# Redesigning a Nanobody Against a Spirochaetales ATPase P

The target was ATPase P from Spirochaetales, in a sequence that may be only one domain of the protein.

Target sequence: MVVSYSEGRIRLRFRELRNPLAAAAAEARIRAVQGVTKVAVKVLTGSILIEFDPEVLPLKKLIELGKKELGVLGLSIDIPGLPQD

The site lay mostly on two helical stretches. One ran from Glu16 through Pro20, Leu21, Ala22, Ala24, Ala25 and Ala28 to Arg29, and the other held Val72 and Leu73. Loop residues Asn19, Gly74 and Leu75 completed it. The surface was therefore largely greasy and finely textured, with many small alanines, and it had a negative charge at Glu16 and a positive one at Arg29.

The binder was a nanobody, a single antibody domain that grips its target mainly through three loops, CDR1, CDR2 and CDR3. Residues are numbered sequentially along each chain.

Starting design: EVQLVESGGGLVQPGGSLRLSCAASGRTSSIKAMAWFRQAPGQEREFVAGIIVVDSFLLYADSVRGRFTNSRDNSKNTLYLQMNSLRAEDTAVYYCAAYTQFRLSGSPGKESSLYWGQGTLVTVSS

A model of the two together, with the target as the first chain:
Amino acid sequence: MVVSYSEGRIRLRFRELRNPLAAAAAEARIRAVQGVTKVAVKVLTGSILIEFDPEVLPLKKLIELGKKELGVLGLSIDIPGLPQD
Amino acid sequence: EVQLVESGGGLVQPGGSLRLSCAASGRTSSIKAMAWFRQAPGQEREFVAGIIVVDSFLLYADSVRGRFTNSRDNSKNTLYLQMNSLRAEDTAVYYCAAYTQFRLSGSPGKESSLYWGQGTLVTVSS
């Protein structure tokens, strides 16, 4: 679930990220994506903050790659109002 | 329905090594991730190392990275923690954990998503 969005910065929330193991895995996987500049996970709330360079990594591409990297952890990424493919 | 038994703890000098084992039994095919946690007296239980089973993705706390190695033997359903270059601050009870789903259960009476062993004591004494 999207908590907040601005250009180059998005915060998402997932119940699975309240699991410390899943949180650490999500952080490591997303940090490796080219164009991501910062990743912070708050286990107590299950939130992940992603900062990225939109010139290198457009939001649509970040969502696509995030679905791939986080899908193995059972996270279902659905961001309402985003442009369709 | 998953049972975990840790072993391998003991007394070791600083700089020494120990290998912990965690044998899983029961519905082991349902396990999605396994991890080691530790708890020193007066401290909260803290994450040490873990593995995501589907792709063998390894995770380590910063405090143990480079010194501890996680590995899993699928044929024996056993998780190992090789601990090298041990320090006094590594002294703790080490617990094995198994996750059958990443979303933690909140429903009473439902099968748990997280299972714990009873722990094995590691003492690093100078």

In the starting model, the binder's Ala33 and Ala35 (CDR1) and Phe47 (framework) packed against the target's Leu21. In CDR2, Ile52 lay on Ala25 and Leu73, Phe57 on Ala28 and Arg29, and Leu59 on Ala25, while Asp55 formed a salt bridge with Arg29. In CDR3, Tyr99 packed on Asn19 and Leu21 and hydrogen-bonded to Asn19. Phe102 covered Glu16, Ala22 and Leu73, and its backbone hydrogen-bonded to Asn19. Arg103 paired with Glu16, and Leu104 touched Asn19.

The structures, and the judgments of binding drawn from them, were computed, not measured. Each mutant was compared with the best design so far and replaced it only if it ranked higher.

## The trials

1. The first edit put valine in place of Leu104, in CDR3. The mutant was predicted to bind about as well as the starting design, which was kept. Leu104 had packed on the target's Asn19, and the shorter valine made no lasting contact. Tyr99 also lost its hydrogen bond to Asn19, and Arg103 its packing on Glu16. Since Asn19 is polar, a greasy side chain beside it may have added little.

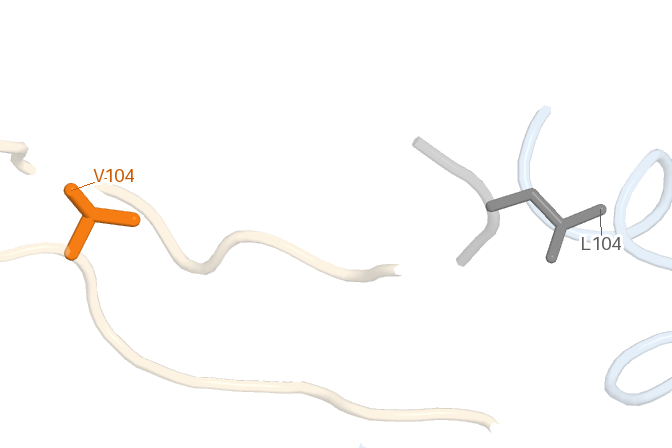
Leu104 (gray) and the valine that replaced it (orange), with no target residue, which would be blue, close enough to be drawn. Dashes in these pictures mark polar contacts in a single prediction; a bond that most other predictions lack is treated as absent in the text.

2. Next came asparagine in place of Arg103, also in CDR3. The score barely separated this mutant from the best design so far, and the edit was dropped. Arg103 had formed a salt bridge with the target's Glu16 but also sat near Arg15, which carries the same charge. Asparagine kept the packing on Glu16 without either charge effect, and Tyr99's hydrogen bond to Asn19 disappeared. Perhaps the lost attraction and the relieved repulsion roughly cancelled.

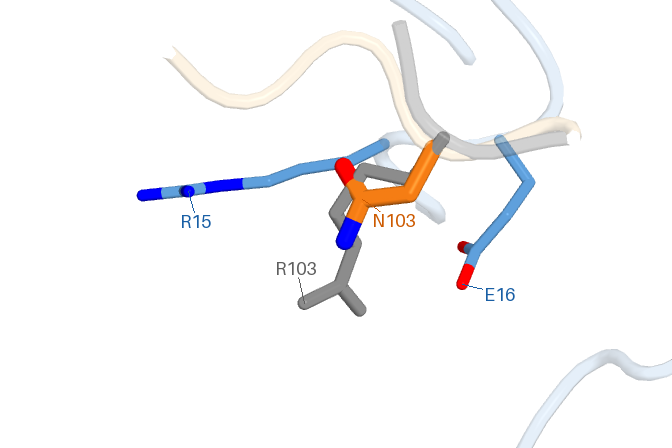
Asparagine in place of Arg103, with the target's Arg15 and Glu16.

3. This mutant carried two edits: serine in place of Asp55 (CDR2) and aspartate in place of Tyr99 (CDR3). It was inferior by the score. Asp55 had held a salt bridge with the target's Arg29, and Tyr99 had packed on Asn19 and Leu21. The mutant's pose was too uncertain for its new contacts to be read. Serine cannot supply the lost charge, and aspartate is a poor partner for greasy Leu21, but the trial could not divide the blame.

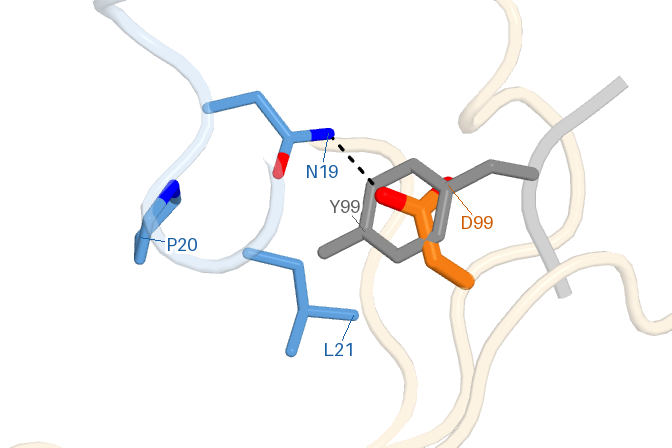
Aspartate in place of Tyr99, with the target's Asn19, Pro20 and Leu21.

4. Two neighbors in CDR2 changed together, with aspartate in place of Gly50 and phenylalanine in place of Ile51. The pair was predicted to diminish binding. Gly50 had only grazed the target's Leu21, and Ile51 had made no lasting contact. No reliable pose emerged for the mutant. A charge introduced beside Leu21 would be unwelcome, which may be part of the reason, though the larger residue at 51 could also have contributed.

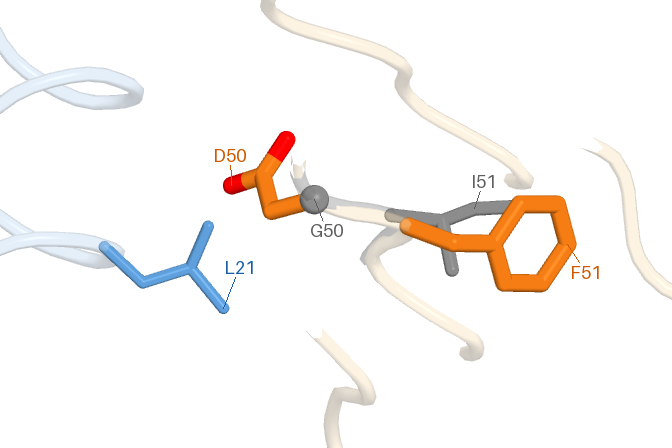
Aspartate in place of Gly50 and phenylalanine in place of Ile51, laid onto the earlier pose, with the target's Leu21.

5. Here tyrosine stood in place of Ile51 and phenylalanine in place of Tyr99. The modelled interaction was neither clearly stronger nor clearly weaker, so neither edit was carried forward. Position 51 still lacked a lasting contact. Phenylalanine kept the packing of Tyr99 on the target's Asn19 and Leu21 but gave up the hydrogen bond to Asn19. The inference is that the aromatic ring mattered more here than that bond.

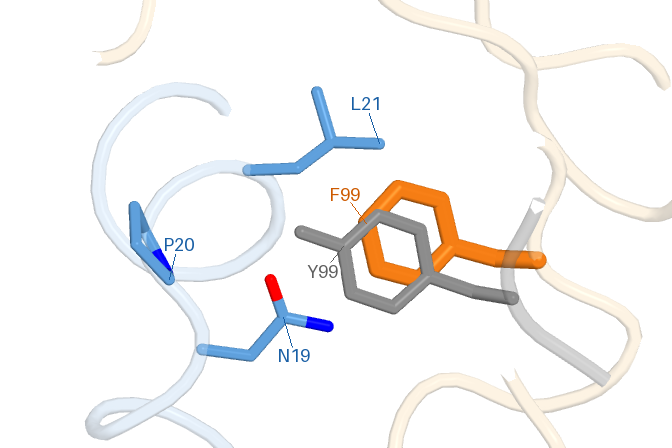
Phenylalanine in place of Tyr99, with the target's Asn19, Pro20 and Leu21.

6. The edits were leucine in place of Gly50 and leucine in place of Phe102. By the score, this mutant was worse than the best design so far. Gly50 had lightly touched the target's Leu21, whereas Phe102 had spread over Glu16, Ala22 and Leu73. The mutant's placement could not be trusted, so its contacts remain unknown. Leucine is smaller than phenylalanine and may have covered less of that surface, but added bulk at position 50 is an equally open explanation.

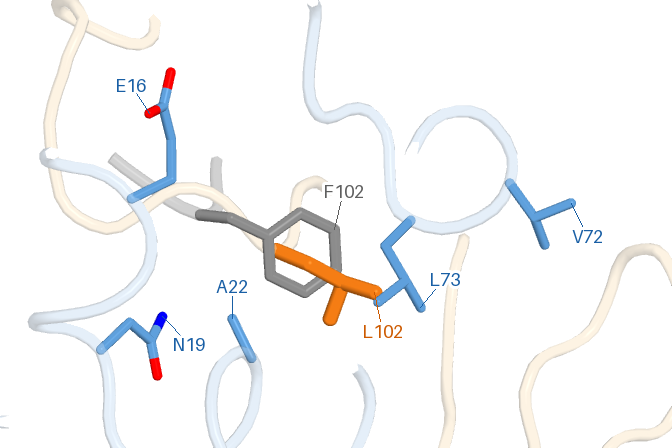
Leucine in place of Phe102, with the target's Glu16, Asn19, Ala22, Val72 and Leu73.

7. Position 104 was revisited with tyrosine in place of Leu104. Predicted binding was essentially unchanged, and leucine stayed. The packing on the target's Asn19 gave way to a glancing touch on Arg15. Elsewhere, Phe102 lost its backbone hydrogen bond to Asn19, and Arg103 its salt bridge with Glu16. Like valine before it, tyrosine suggested that this position contributed little.

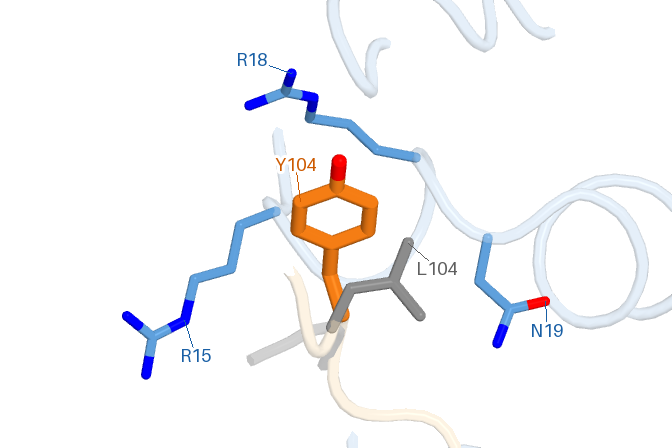
Tyrosine in place of Leu104, with the target's Arg15, Arg18 and Asn19.

8. In CDR2, alanine was placed where Leu59 had been. The mutant was predicted to boost binding by a large margin and became the best design so far. Leu59 had packed on the target's Ala25, while the smaller alanine rested on both Ala24 and Ala25. Phe47 gained packing on Pro20, and Phe102 lost its contact with Ala22. Leucine's branched bulk may have fitted poorly against this alanine surface.

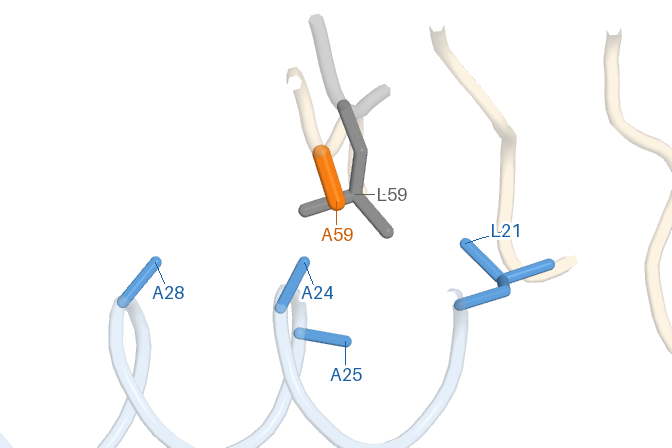
Alanine in place of Leu59, with the target's Leu21, Ala24, Ala25 and Ala28.

9. From that design, valine was put in place of Ile51 and glycine in place of Ala59. The modelled interaction became far weaker, and both edits were discarded. Ile51 now brushed the target's Leu21, and Ala59 packed on Ala24 and Ala25. The mutant had no dependable pose. Glycine has no side chain with which to cover those alanines, a likely contributor, although the change at 51 was not tested separately.

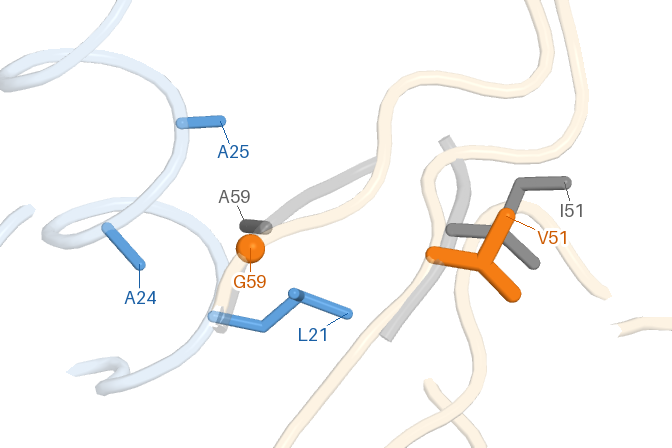
Valine in place of Ile51 and glycine in place of Ala59, with the target's Leu21, Ala24 and Ala25.

10. Phenylalanine took the place of both Ala59 (CDR2) and Gln101 (CDR3). This mutant was superior by the score and became the best design so far. Phe59 packed on the target's Ala24, Ala25 and Ala28, one alanine more than before. Phe101 reached Gly74, where Gln101 had made no lasting contact. The binder also shifted: Ala35 and Phe37 now packed on Leu21 and Ile52 on Arg29, while Phe47 left Pro20 and Leu21 and Ile52 left Leu21. The added aromatic surface may have helped, but the gain belongs to the pair.

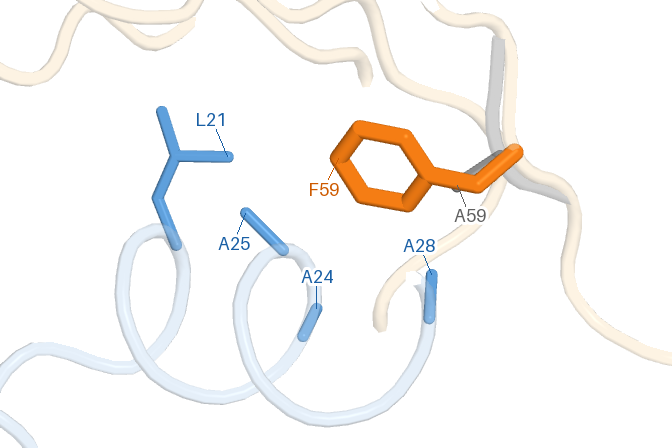
Phenylalanine in place of Ala59, with the target's Leu21, Ala24, Ala25 and Ala28.

11. Two CDR2 residues were edited, with leucine in place of Ile52 and leucine in place of Phe59. Predicted binding fell sharply. Ile52 had packed on the target's Ala25, Arg29 and Leu73, and Phe59 on Ala24, Ala25 and Ala28. The mutant could not be placed with confidence. Leucine lacks the aromatic face that phenylalanine offered the alanines, which may account for some of the loss.

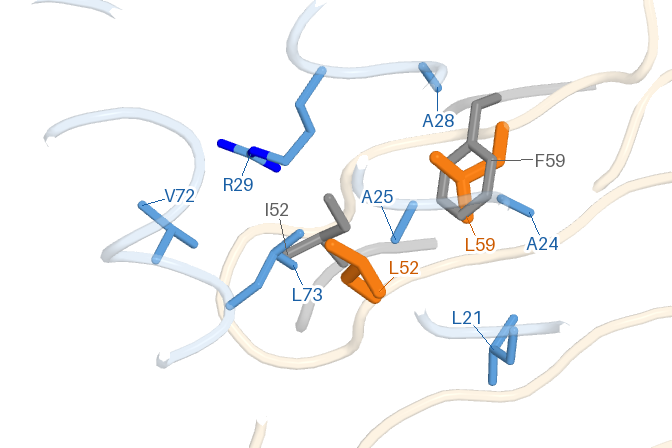
Leucine in place of Ile52 and of Phe59, with the target's Leu21, Ala24, Ala25, Ala28, Arg29, Val72 and Leu73.

12. This mutant had glutamate in place of Phe57 and glutamine in place of Tyr99. It was far inferior by the score. Glutamate gained a salt bridge with the target's Arg29 but lost the packing on Ala28. Tyr99 had packed on Asn19, Leu21, Ala22 and Leu73 and hydrogen-bonded to the backbone of Leu73; glutamine kept only Leu21 and bonded to Asn19 instead. Phe102 gained Leu73, while Val54 lost Val72 and Leu114 lost Asn19. The new charge pair apparently did not repay the lost aromatic packing.

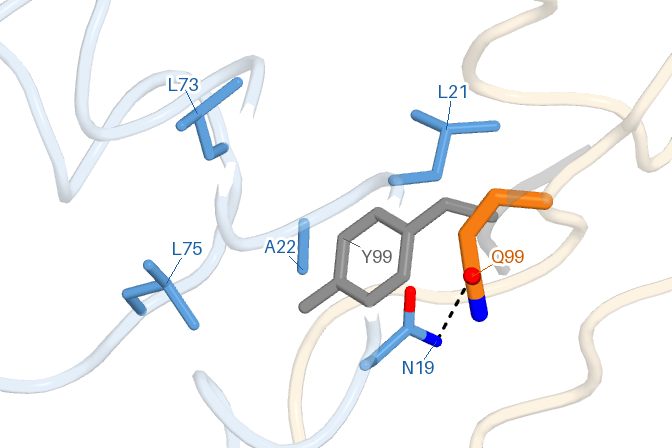
Glutamine in place of Tyr99, with the target's Asn19, Leu21, Ala22, Leu73 and Leu75.

13. Tyrosine replaced Phe59, and glutamate replaced Ala97 at the base of CDR3. The outcome was a large predicted loss of binding. Phe59 had lain across the target's Ala24, Ala25 and Ala28, and Ala97 had just brushed Leu21. The new pose was too doubtful to interpret. A charged glutamate near Leu21 is a plausible culprit, as is tyrosine's polar hydroxyl among alanines, and nothing here separates them.

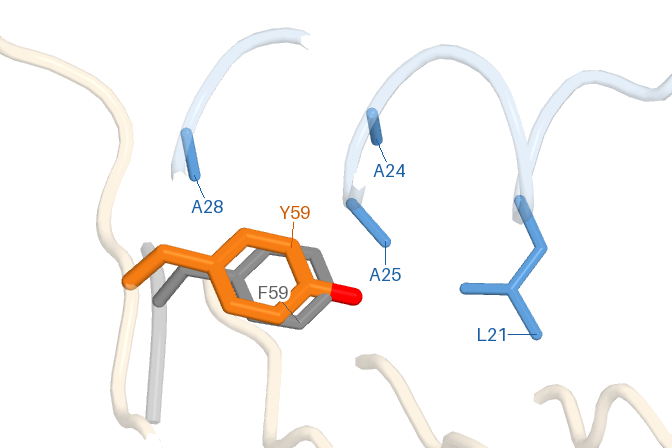
Tyrosine in place of Phe59, with the target's Leu21, Ala24, Ala25 and Ala28.

14. The edits were glutamate in place of Met34 (CDR1) and proline in place of Phe101 (CDR3). Together they left the predicted binding roughly level, and the best design so far stood. Residue 34 touched the target's Leu21 only lightly before and after. Proline lost the packing of Phe101 on Gly74. That contact may therefore have been worth little, unless the two edits offset each other.

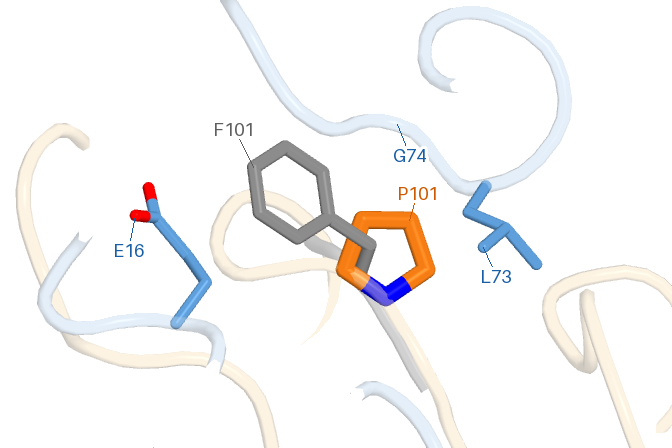
Proline in place of Phe101, with the target's Glu16, Leu73 and Gly74.

15. A single CDR3 edit put asparagine in place of Ser112. The score showed no real difference, and serine was retained. Both residues made only slight contact with the target's Glu16. Exchanging one small polar, uncharged side chain for another probably changed little at this edge.

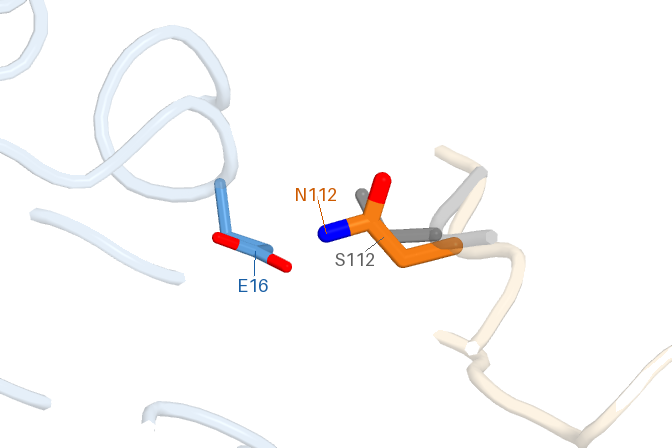
Asparagine in place of Ser112, with the target's Glu16.

16. Valine was introduced in place of Ile52 (CDR2) and isoleucine in place of Glu111 (CDR3). The modelled interaction grew stronger, and this mutant became the best design so far. Ile52 had packed on the target's Ala25, Arg29 and Leu73, while the smaller valine kept only Leu73. Position 111 had no lasting contact in either design. The contacts thus do not explain the gain, which cannot be assigned to either edit.

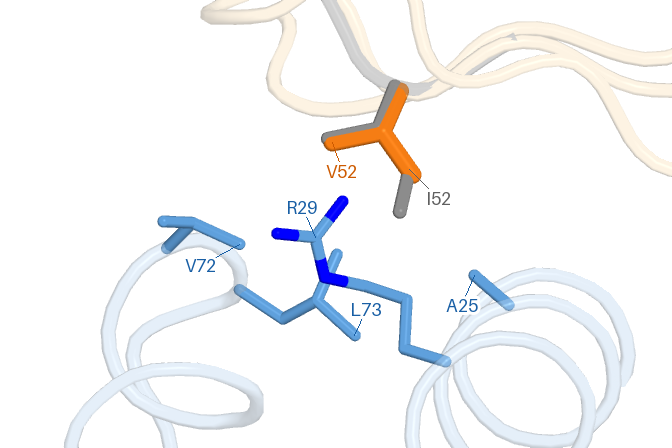
Valine in place of Ile52, with the target's Ala25, Arg29, Val72 and Leu73.

17. Leucine was tried again in place of Phe59, this time with arginine in place of Tyr99. The pair was predicted to diminish binding severely. The edits removed the aromatic cover over the target's Ala24, Ala25 and Ala28, and the tyrosine that had packed on Asn19, Leu21, Ala22 and Leu73. No credible pose was found. Both changes took an aromatic ring from a greasy surface, a likely but unseparated cause.

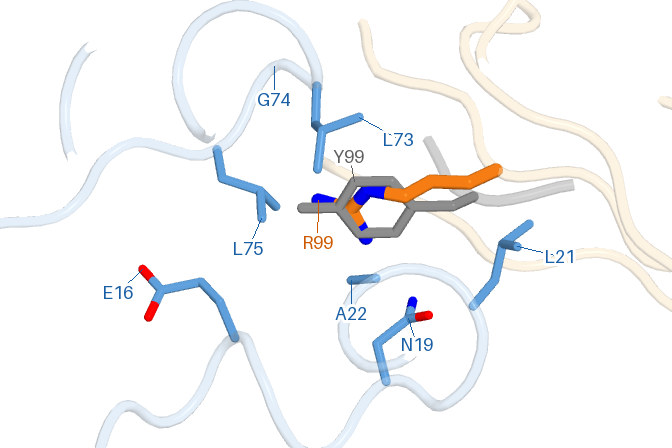
Arginine in place of Tyr99, with the target's Glu16, Asn19, Leu21, Ala22, Leu73, Gly74 and Leu75.

18. Arginine again stood in place of Tyr99, now alongside lysine in place of Arg103. This mutant, too, was far weaker by prediction. Arg99 still packed on the target's Leu21 and Ala22 and hydrogen-bonded to the backbone of Leu73, but its packing on Asn19 and Leu73 was gone. Lysine lost a faint touch on Ser76, and Val54 lost Val72. A charged chain may simply be a poor substitute for an aromatic ring against Leu73.

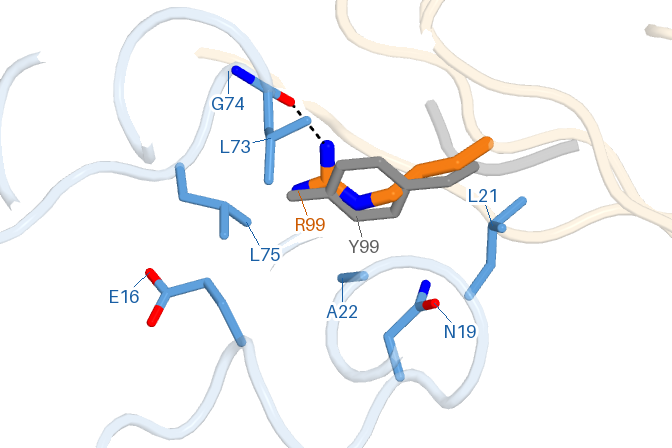
Arginine in place of Tyr99, with the target's Glu16, Asn19, Leu21, Ala22, Leu73, Gly74 and Leu75.

19. The edits were alanine in place of Ser105 and glycine in place of Pro108, both in CDR3. The mutant was predicted to boost binding and became the best design so far. Neither position made lasting contact with the target, before or after. The contacts offer no explanation, and the two edits were not tested apart.

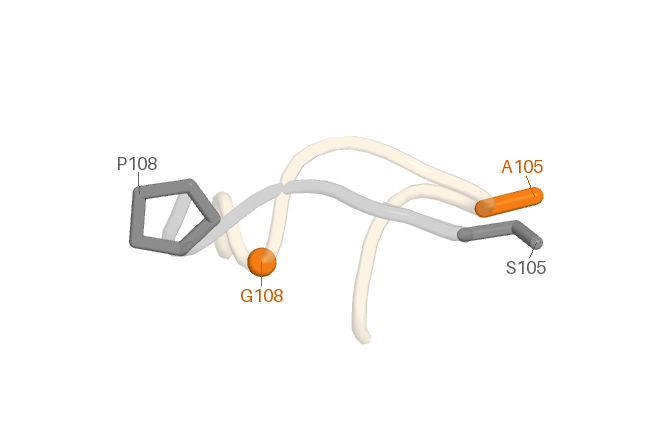
Alanine in place of Ser105 and glycine in place of Pro108, with no target residue close enough to be drawn.

## The final design

The last mutant was the best overall, with predicted binding far stronger than the starting design's. It combined Phe59, Phe101, Val52, Ile111, Ala105 and Gly108.

Final design: EVQLVESGGGLVQPGGSLRLSCAASGRTSSIKAMAWFRQAPGQEREFVAGIVVVDSFLFYADSVRGRFTNSRDNSKNTLYLQMNSLRAEDTAVYYCAAYTFFRLAGSGGKISSLYWGQGTLVTVSS

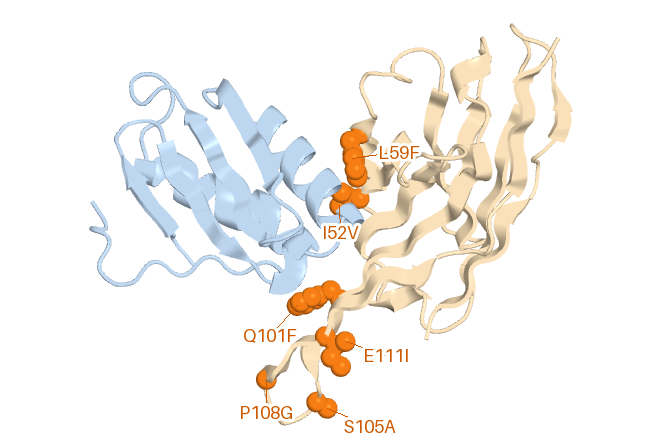
The whole final complex, with the target pale blue, the binder pale orange and the side chains that differ from the start as orange spheres.

## What this target wants from a binder

The predictions favored a greasy, largely aromatic interface. Position 59 faced the target's Ala24, Ala25 and Ala28. Alanine there clearly outranked leucine, and phenylalanine did better still, though alongside an edit at 101. Glycine, leucine and tyrosine accompanied large losses, always with a second edit. Position 99 favored an aromatic residue over Asn19, Leu21, Ala22 and Leu73: phenylalanine roughly matched tyrosine in the starting design, while aspartate, glutamine and arginine all appeared in weaker mutants.

Around these two, the final model kept small alanines at 33 and 35 and phenylalanine at 37 against Leu21, Phe57 on Ala28 and Arg29, and Val52 on Leu73. Asp55 paired with Arg29, and Lys110 with Glu16. These charge pairs suit the site, but their separate worth was not established. A salt bridge did not guarantee a gain, since the one from Glu57 came with a large loss.

Positions 104 and 112 tolerated the substitutions tried, as did 103 when changed to asparagine. The predictions advise caution with bulk or charge at position 50 and with charge at 97, though each was tested only in company. Finally, the gains that came with edits at 105, 108 and 111 are a reminder that residues without lasting target contact may still matter, for reasons these models do not show.